# Editing an antibody Fv against a Bacteroidota carrier domain-containing protein

This site posed a mixed chemical problem: a binder had to cover a greasy helical patch while accommodating the carboxylates around it. On the target, a carrier domain-containing protein from Bacteroidota, Met36, Leu39, Ile42 and Val43 formed the patch, with Glu12, Glu15, Glu32, Asp34 and Asp46 nearby.

Target: MEEQKVIELIAEALEVGIETIASETLLDDLEEYDSMGKLSIIVILDEEYDKSLSGEEMASFKTVSDIISFALK

Starting Fv: VH: QVQLVQSGAEMKKPGSSVKVSCKASGGKLDLEIIDWVRQAPGQGLEWMGGIAVFFDEAKYAEKFQGRLTITADRATNTAYMELSSLRFEDTAIYYCARYRRVTISSSYYAYWGQGTLVTVSS VL: DIVMTQSPLSLPVTPGEPASISCRSNQSLLNRRRRTLLNWYLQRPGQSPQVLIYFASNRYPGVPDRFSGSGSGTDFTLKISRVEAEDVGVYYCMQNLQGTATFGPGTKVDIK

The two are predicted to dock like this:
Amino acid sequence: MEEQKVIELIAEALEVGIETIASETLLDDLEEYDSMGKLSIIVILDEEYDKSLSGEEMASFKTVSDIISFALK
Amino acid sequence: QVQLVQSGAEMKKPGSSVKVSCKASGGKLDLEIIDWVRQAPGQGLEWMGGIAVFFDEAKYAEKFQGRLTITADRATNTAYMELSSLRFEDTAIYYCARYRRVTISSSYYAYWGQGTLVTVSS
Amino acid sequence: DIVMTQSPLSLPVTPGEPASISCRSNQSLLNRRRRTLLNWYLQRPGQSPQVLIYFASNRYPGVPDRFSGSGSGTDFTLKISRVEAEDVGVYYCMQNLQGTATFGPGTKVDIK
């Protein structure tokens, strides 16, 4: 439930259809996960979840689940 | 209430370099993309390049690669452009501009600096 | 290389009458997310540019509804339903597909 809300925000941030991403989705498989897409996710995590993401933390993410875990911790 | 304040006008000779600053107030620069756009006298707007500050990633129009460098200093909330090997044709007003909101589809400049006149003459 | 053109380059207008500005690109400006990355700016004399329209048809907050944008693909139009004296200036279309930007040459709108 909370996980799905984060997935919806990620889809909104990357401006992709919700059906194209799931928690196990590899970020490297998403063309939209480029510098602009990453900035959009960083902004949403800061604004919606009050989480400040570092460049090193961002670089460690491999799957959508990694972003979800960071948002909800 | 974000504002972009640029450094003052410059008089330069051909072959020299100019560095123009763009200081942001009313918000953090870290999460911004700052673009540079110039306008020669009587001419239109020309995009030069920009920087995604968080990643320290700059992009340049092909025309300016090799002589344009765009940087940012997060500590002073300031972006810079430096243009080297100046020619008479580089006489222009140089603007910095930023997106209202950084998203992959937010692609308009909601905030512009006041412009910096750079005059290249002998 | 995306090339942007505008027509006309100069547009003398009478206050109260409609005005129409055309913008054309040599490539579609529709991105993979079905957004059209075409913006319109107004530069009044002696001022920095200001945004009027984004995503081809969306008015920026505070822009009067006499301004409207339309078009898709490669052909775009900015309309002013009734020109006012404050609308004088140069109008630019701009694309920024894939993070690079190109402006049209501008259309100078002036009172005749």

All structures and outcomes came from computational prediction, not measurement. Numbering runs sequentially along each chain, and each variant was built on, and compared with, the best design so far.

## Heavy-chain Glu57Gln

Heavy-chain Glu57Gln was predicted to weaken binding and was dropped. The CDR-H2 glutamate had hydrogen-bonded to target Ser35, whereas the variant could not be placed reliably. A carboxylate may accept that bond better than a neutral amide.

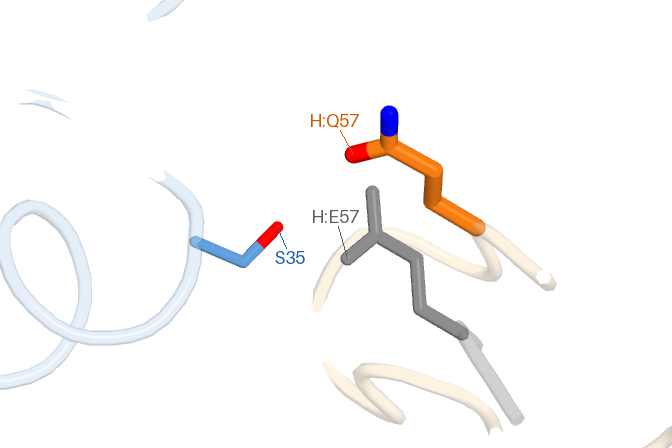
Heavy-chain Glu57Gln beside target Ser35, with the old side chain gray, the new one orange and target residues blue. These views use one predicted model apiece and draw its polar contacts as dashes; the discussion ignores those that don't recur across predictions.

## Light-chain Arg35Asp

Light-chain Arg35Asp gave a better predicted binder and was carried forward. This CDR-L1 position lost its salt bridge to target Glu15 and made no lasting contact. Light-chain Arg33 gained packing on target Glu12 but lost its hold on Glu32 and the Glu15 backbone. These contacts did not explain the gain.

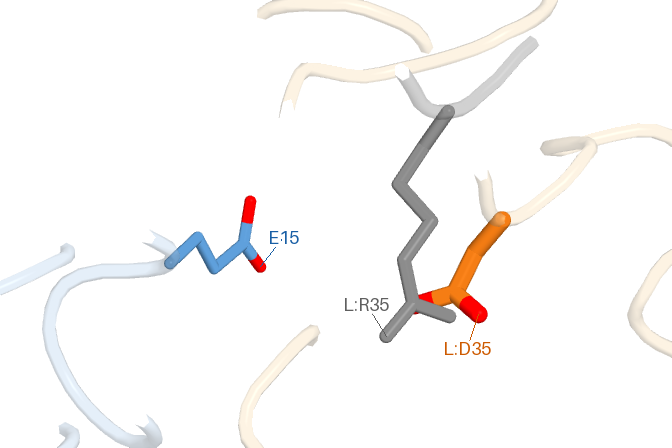
Light-chain Arg35Asp near target Glu15.

## Light-chain Arg32Gly

Light-chain Arg32Gly was inferior by the score and was discarded. The arginine had packed against target Glu32 and formed a salt bridge with it, while glycine only grazed Glu15. Losing that charge pair was the likely cost.

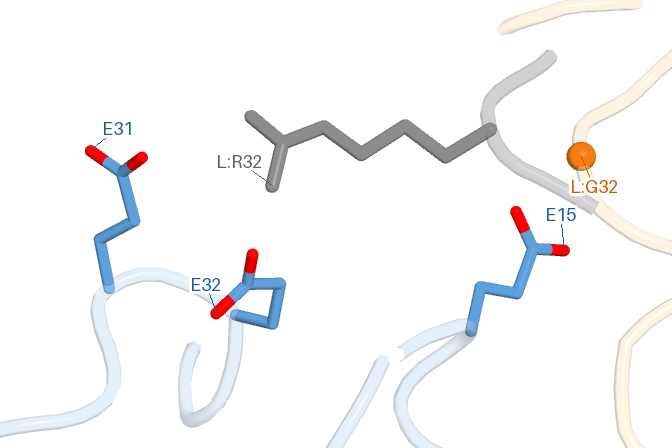
Light-chain Arg32Gly with target Glu15, Glu31 and Glu32.

## Heavy-chain Leu31Ile

Heavy-chain Leu31Ile was predicted to be harmful, so leucine stayed. Both isomers packed on target Val43 from CDR-H1. Elsewhere, heavy-chain Val102 gained contact with target Leu39 and light-chain Arg33 left Glu12, an exchange that offered no clear explanation.

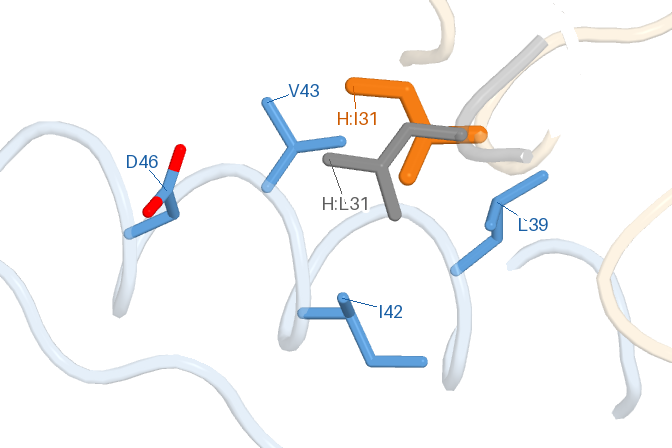
Heavy-chain Leu31Ile among target Leu39, Ile42, Val43 and Asp46.

## Heavy-chain Leu31Arg + Ser106His + light-chain Arg32Leu

Heavy-chain Leu31Arg + Ser106His + light-chain Arg32Leu made a poorer predicted binder and was set aside. The pose shifted: heavy-chain residue 31 moved from target Val43 to Ile42, which heavy-chain Phe55 released. Heavy-chain residue 106 stayed unengaged, and light-chain Leu32 could not keep the salt bridge to target Glu32. No single edit could be blamed.

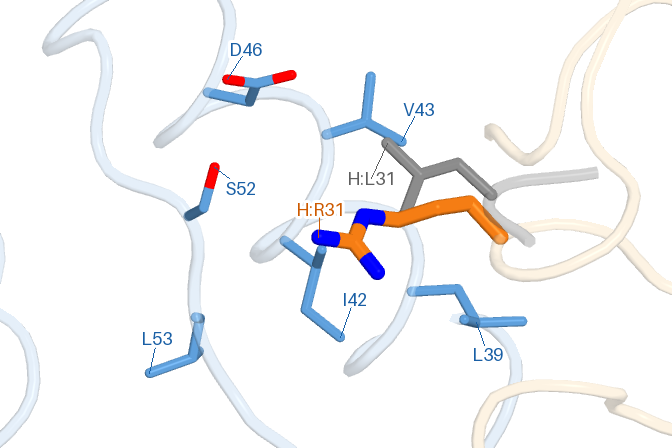
Heavy-chain Leu31Arg with target Leu39, Ile42, Val43 and Asp46.

## Heavy-chain Arg101Gly

Heavy-chain Arg101Gly weakened predicted binding and was not kept. The CDR-H3 arginine had only brushed target Val43, and glycine made no stable contact. The pose moved, bringing heavy-chain Val102 onto target Leu39 and Ser40. Glycine may have left the loop too flexible.

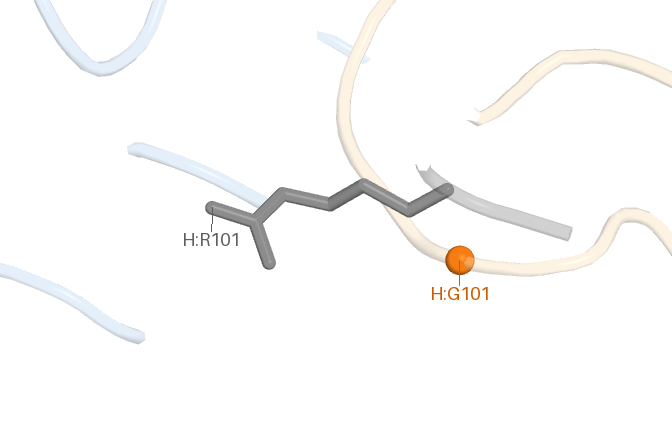
Heavy-chain Arg101Gly, with the old binder laid onto the new pose and no target residue close enough to draw.

## Heavy-chain Ile33Phe

With heavy-chain Ile33Phe, the design was inferior by the score, and isoleucine was retained. It had rested on target Met36 and Leu39, but the variant yielded no trustworthy complex. The aromatic ring was perhaps too bulky for this spot.

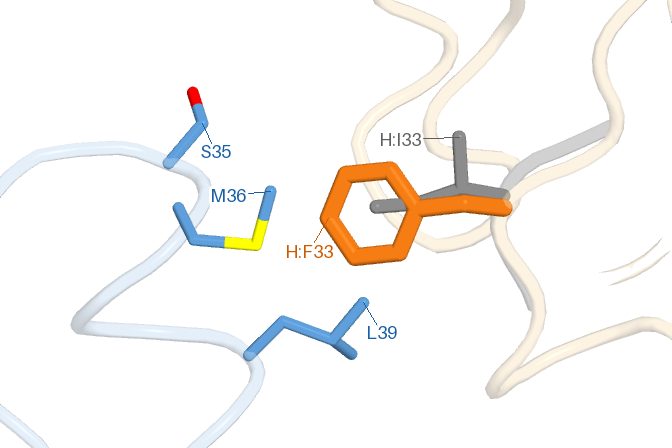
Heavy-chain Ile33Phe facing target Ser35, Met36 and Leu39.

## Heavy-chain Ser105Lys

Heavy-chain Ser105Lys left predicted binding about the same and was not adopted. Neither side chain engaged the target consistently, so the added charge apparently found no partner, even on this acidic protein.

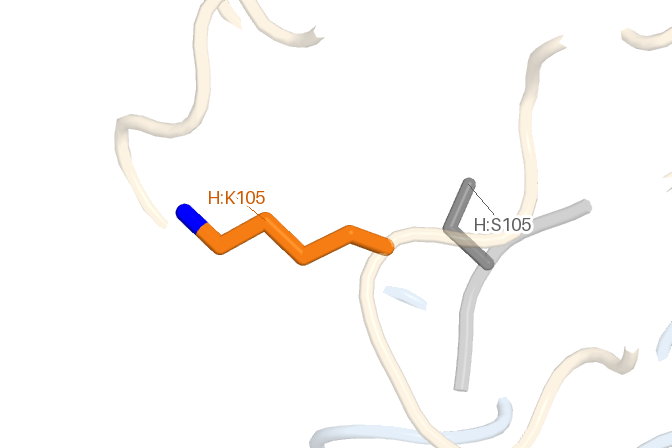
Heavy-chain Ser105Lys, with the old binder laid onto the new pose and no target residue near enough to show.

## Heavy-chain Ser106Gly

Heavy-chain Ser106Gly was predicted to be harmful and went no further. Although the serine had no persistent target contact, the variant's placement became uncertain. Added backbone freedom in CDR-H3 was one possible cause.

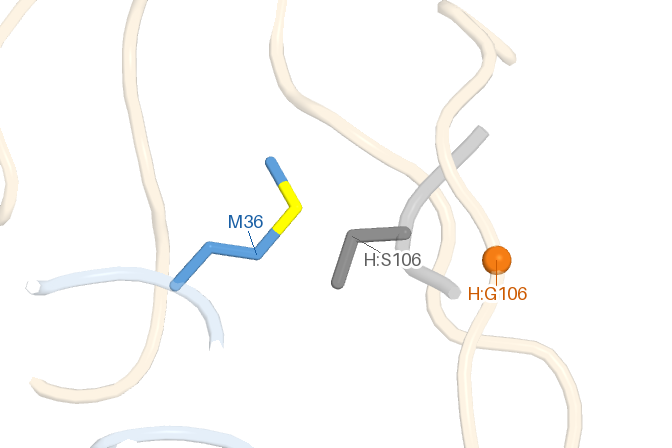
Heavy-chain Ser106Gly near target Met36.

## Heavy-chain Arg101Leu + Ile104Arg + Ser106Ala

Heavy-chain Arg101Leu + Ile104Arg + Ser106Ala was predicted to strengthen binding greatly, and all three edits were carried forward. Leu101 packed on target Leu39 and Ser40, where arginine had scarcely reached the surface. Ala106 lightly touched target Glu15.

Heavy-chain Ile104 had merely grazed target Glu12. Arg104 lay against target Leu14, Glu15, Glu32 and Met36, formed a salt bridge with Asp34 and hydrogen-bonded to the Glu32 backbone, while its own backbone bonded to that of Ala13. Heavy-chain Thr103 also gained a hydrogen bond to target Glu15. A long, cationic side chain plausibly suited this partly greasy, partly acidic surface, though no edit was tested alone.

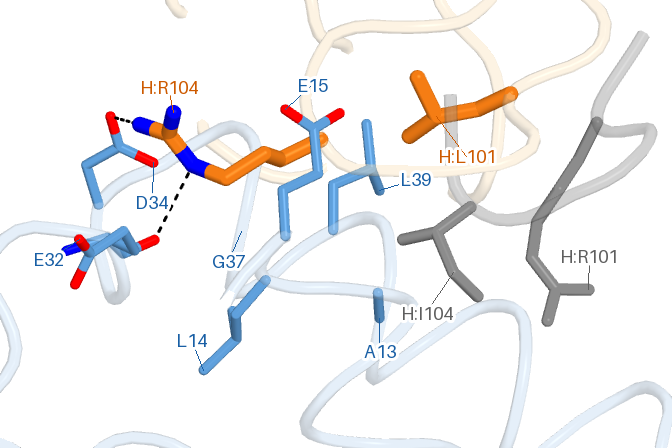
Heavy-chain Ile104Arg and Arg101Leu with target Ala13, Leu14, Glu15, Glu32, Asp34 and Leu39, the old binder laid onto the new pose.

## Heavy-chain Ala52Ile

Heavy-chain Ala52Ile was superior by the score and joined the best design so far. Alanine had hardly reached target Met36, whereas isoleucine packed on both Ser35 and Met36. Filling that space apparently outweighed the loss of heavy-chain Phe55's contact with target Leu39.

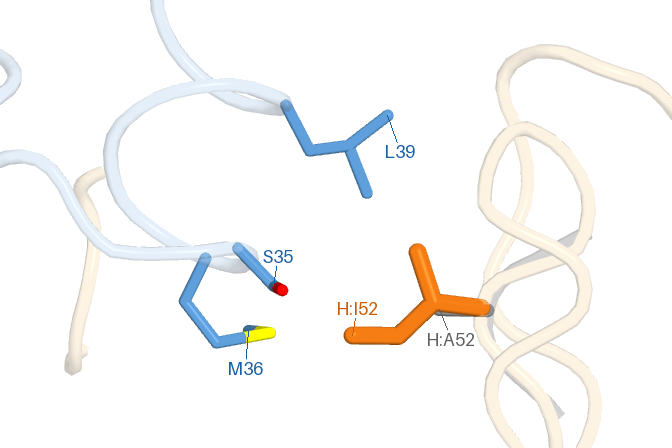
Heavy-chain Ala52Ile against target Ser35, Met36 and Leu39.

## Heavy-chain Phe55Ile + Arg104Tyr + light-chain Asn31Ser

Heavy-chain Phe55Ile + Arg104Tyr + light-chain Asn31Ser produced a far poorer predicted binder and was dropped. No dependable pose emerged. The edits removed the ring packed on target Ser35, Lys38 and Ile42, the arginine paired with Asp34, and an asparagine that skimmed Glu15. Either heavy-chain loss could have mattered.

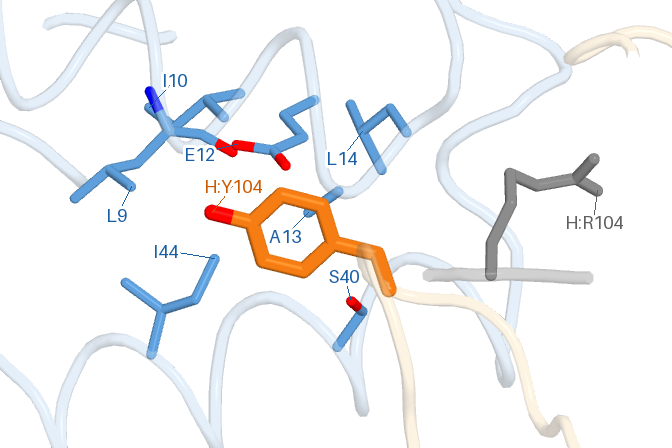
Heavy-chain Arg104Tyr near target Glu12, Ala13, Leu14 and Ser40, the variant laid onto the earlier design's pose.

## Light-chain Arg33Leu

Light-chain Arg33Leu was predicted to be harmless but brought no gain, so arginine remained. Arginine had packed on target Glu15, and leucine packed on both Glu12 and Glu15. The position therefore seemed not to need a charge.

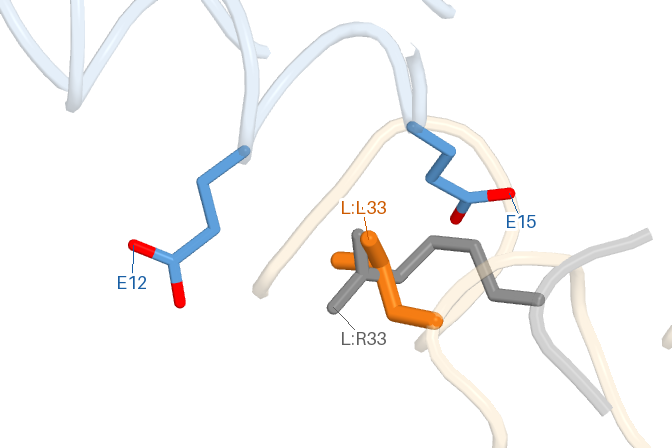
Light-chain Arg33Leu alongside target Glu12 and Glu15.

## Heavy-chain Leu31Ile + Ser105Thr + light-chain Thr36Ser

Heavy-chain Leu31Ile + Ser105Thr + light-chain Thr36Ser was roughly level by the score and was not taken up. Heavy-chain Ile31 kept leucine's contact with target Asp46 and added Ile42. Heavy-chain Thr105 preserved the hydrogen bonds that serine now made to target Glu15 and added packing. Light-chain residue 36 remained unengaged. These conservative swaps left the chemistry largely intact.

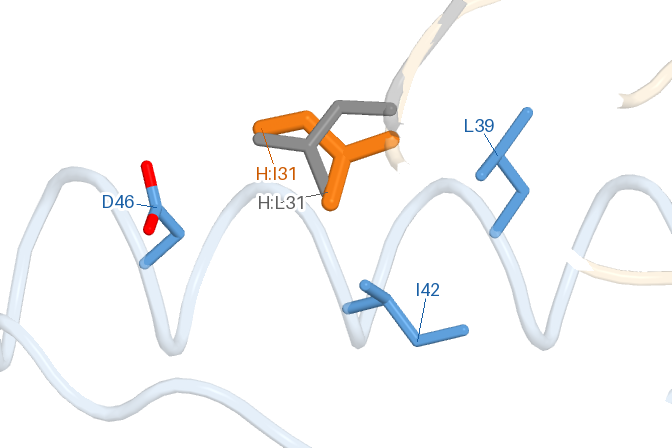
Heavy-chain Leu31Ile with target Leu39, Ile42 and Asp46.

## Heavy-chain Glu32Lys

Heavy-chain Glu32Lys was predicted to weaken binding and was discarded. Unlike the unengaged glutamate, lysine packed on target Leu39 and Val43 and formed a salt bridge with Asp46. However, heavy-chain Phe54 lost target Leu53 and heavy-chain Phe55 lost Ile42. The new charge pair may have come at the expense of more valuable aromatic packing.

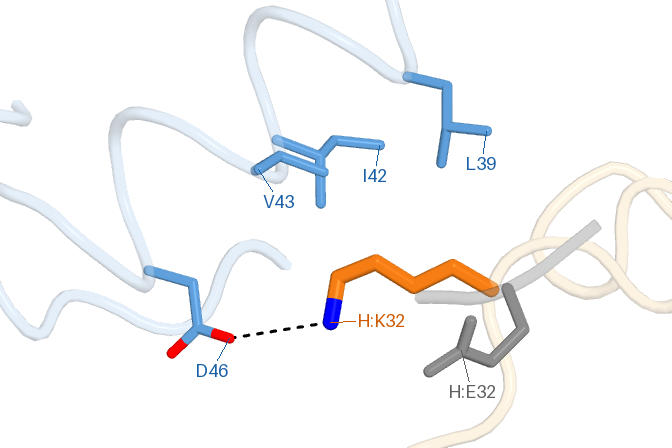
Heavy-chain Glu32Lys among target Leu39, Ile42, Val43 and Asp46.

## Heavy-chain Ile52Leu + Leu101Met + Arg104Ile

Heavy-chain Ile52Leu + Leu101Met + Arg104Ile was far inferior by the score and was not kept. Leu52 still covered target Ser35 and Met36, and Met101 added Met36 to its predecessor's contacts. Ile104 packed on target Glu15, Met36 and Gly37 but lacked arginine's hydrogen bonds and salt bridge. That loss was the likeliest cause, although it was not isolated.

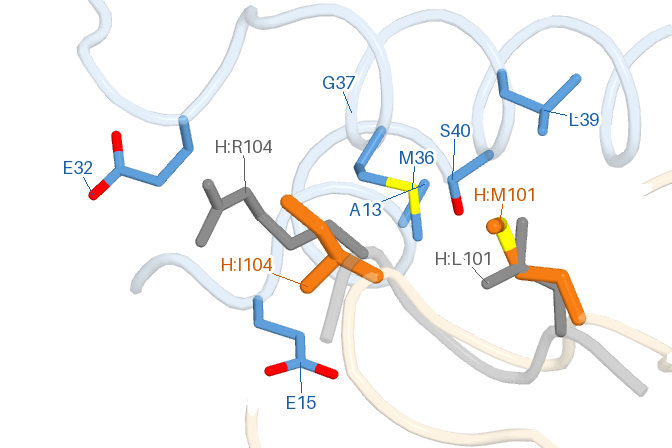
Heavy-chain Arg104Ile and Leu101Met with target Ala13, Glu15, Glu32, Met36, Leu39 and Ser40.

## The resulting design

The best design overall carried light-chain Arg35Asp and heavy-chain Ala52Ile + Arg101Leu + Ile104Arg + Ser106Ala. It was a far better predicted binder than the start, with a confidently modelled interface.

Final Fv: VH: QVQLVQSGAEMKKPGSSVKVSCKASGGKLDLEIIDWVRQAPGQGLEWMGGIIVFFDEAKYAEKFQGRLTITADRATNTAYMELSSLRFEDTAIYYCARYRLVTRSASYYAYWGQGTLVTVSS VL: DIVMTQSPLSLPVTPGEPASISCRSNQSLLNRRRDTLLNWYLQRPGQSPQVLIYFASNRYPGVPDRFSGSGSGTDFTLKISRVEAEDVGVYYCMQNLQGTATFGPGTKVDIK

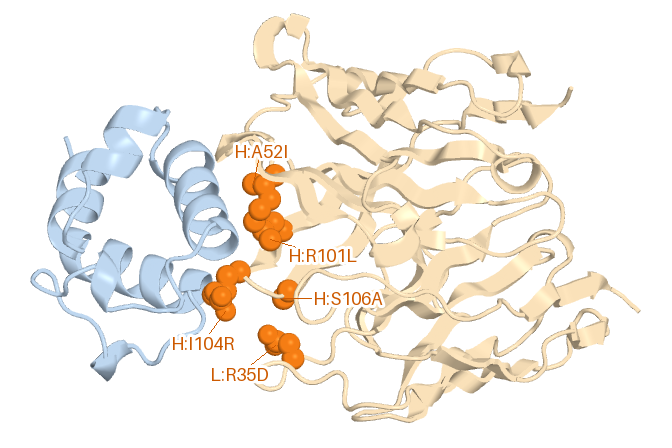
The whole final complex, with the target pale blue, the binder pale orange and side chains that differ from the start as orange spheres.

## What this target wants

On the greasy helix, the predictions favored well-fitted nonpolar heavy-chain residues: aliphatic Ile33, Ile52 and Leu101 over target Met36 and Leu39, and aromatic Phe54 and Phe55 around Ile42.

At the polar rim, they favored specific partners. Heavy-chain Arg104 paired with target Asp34 and the nearby backbone, and both variants that replaced it, each with other edits, fared far worse. Light-chain Arg32 paired with target Glu32, heavy-chain Glu57 with Ser35, and the small polar heavy-chain Thr103 and Ser105 with Glu15.

The predictions disfavored phenylalanine at heavy-chain 33, glycine at heavy-chain 101 or 106, and neutralizing heavy-chain Glu57. Positive charge was not a general advantage: lysine at heavy-chain 32 did worse despite its salt bridge, and aspartate was preferred to arginine at light-chain 35 even though it ended up close to target Glu15.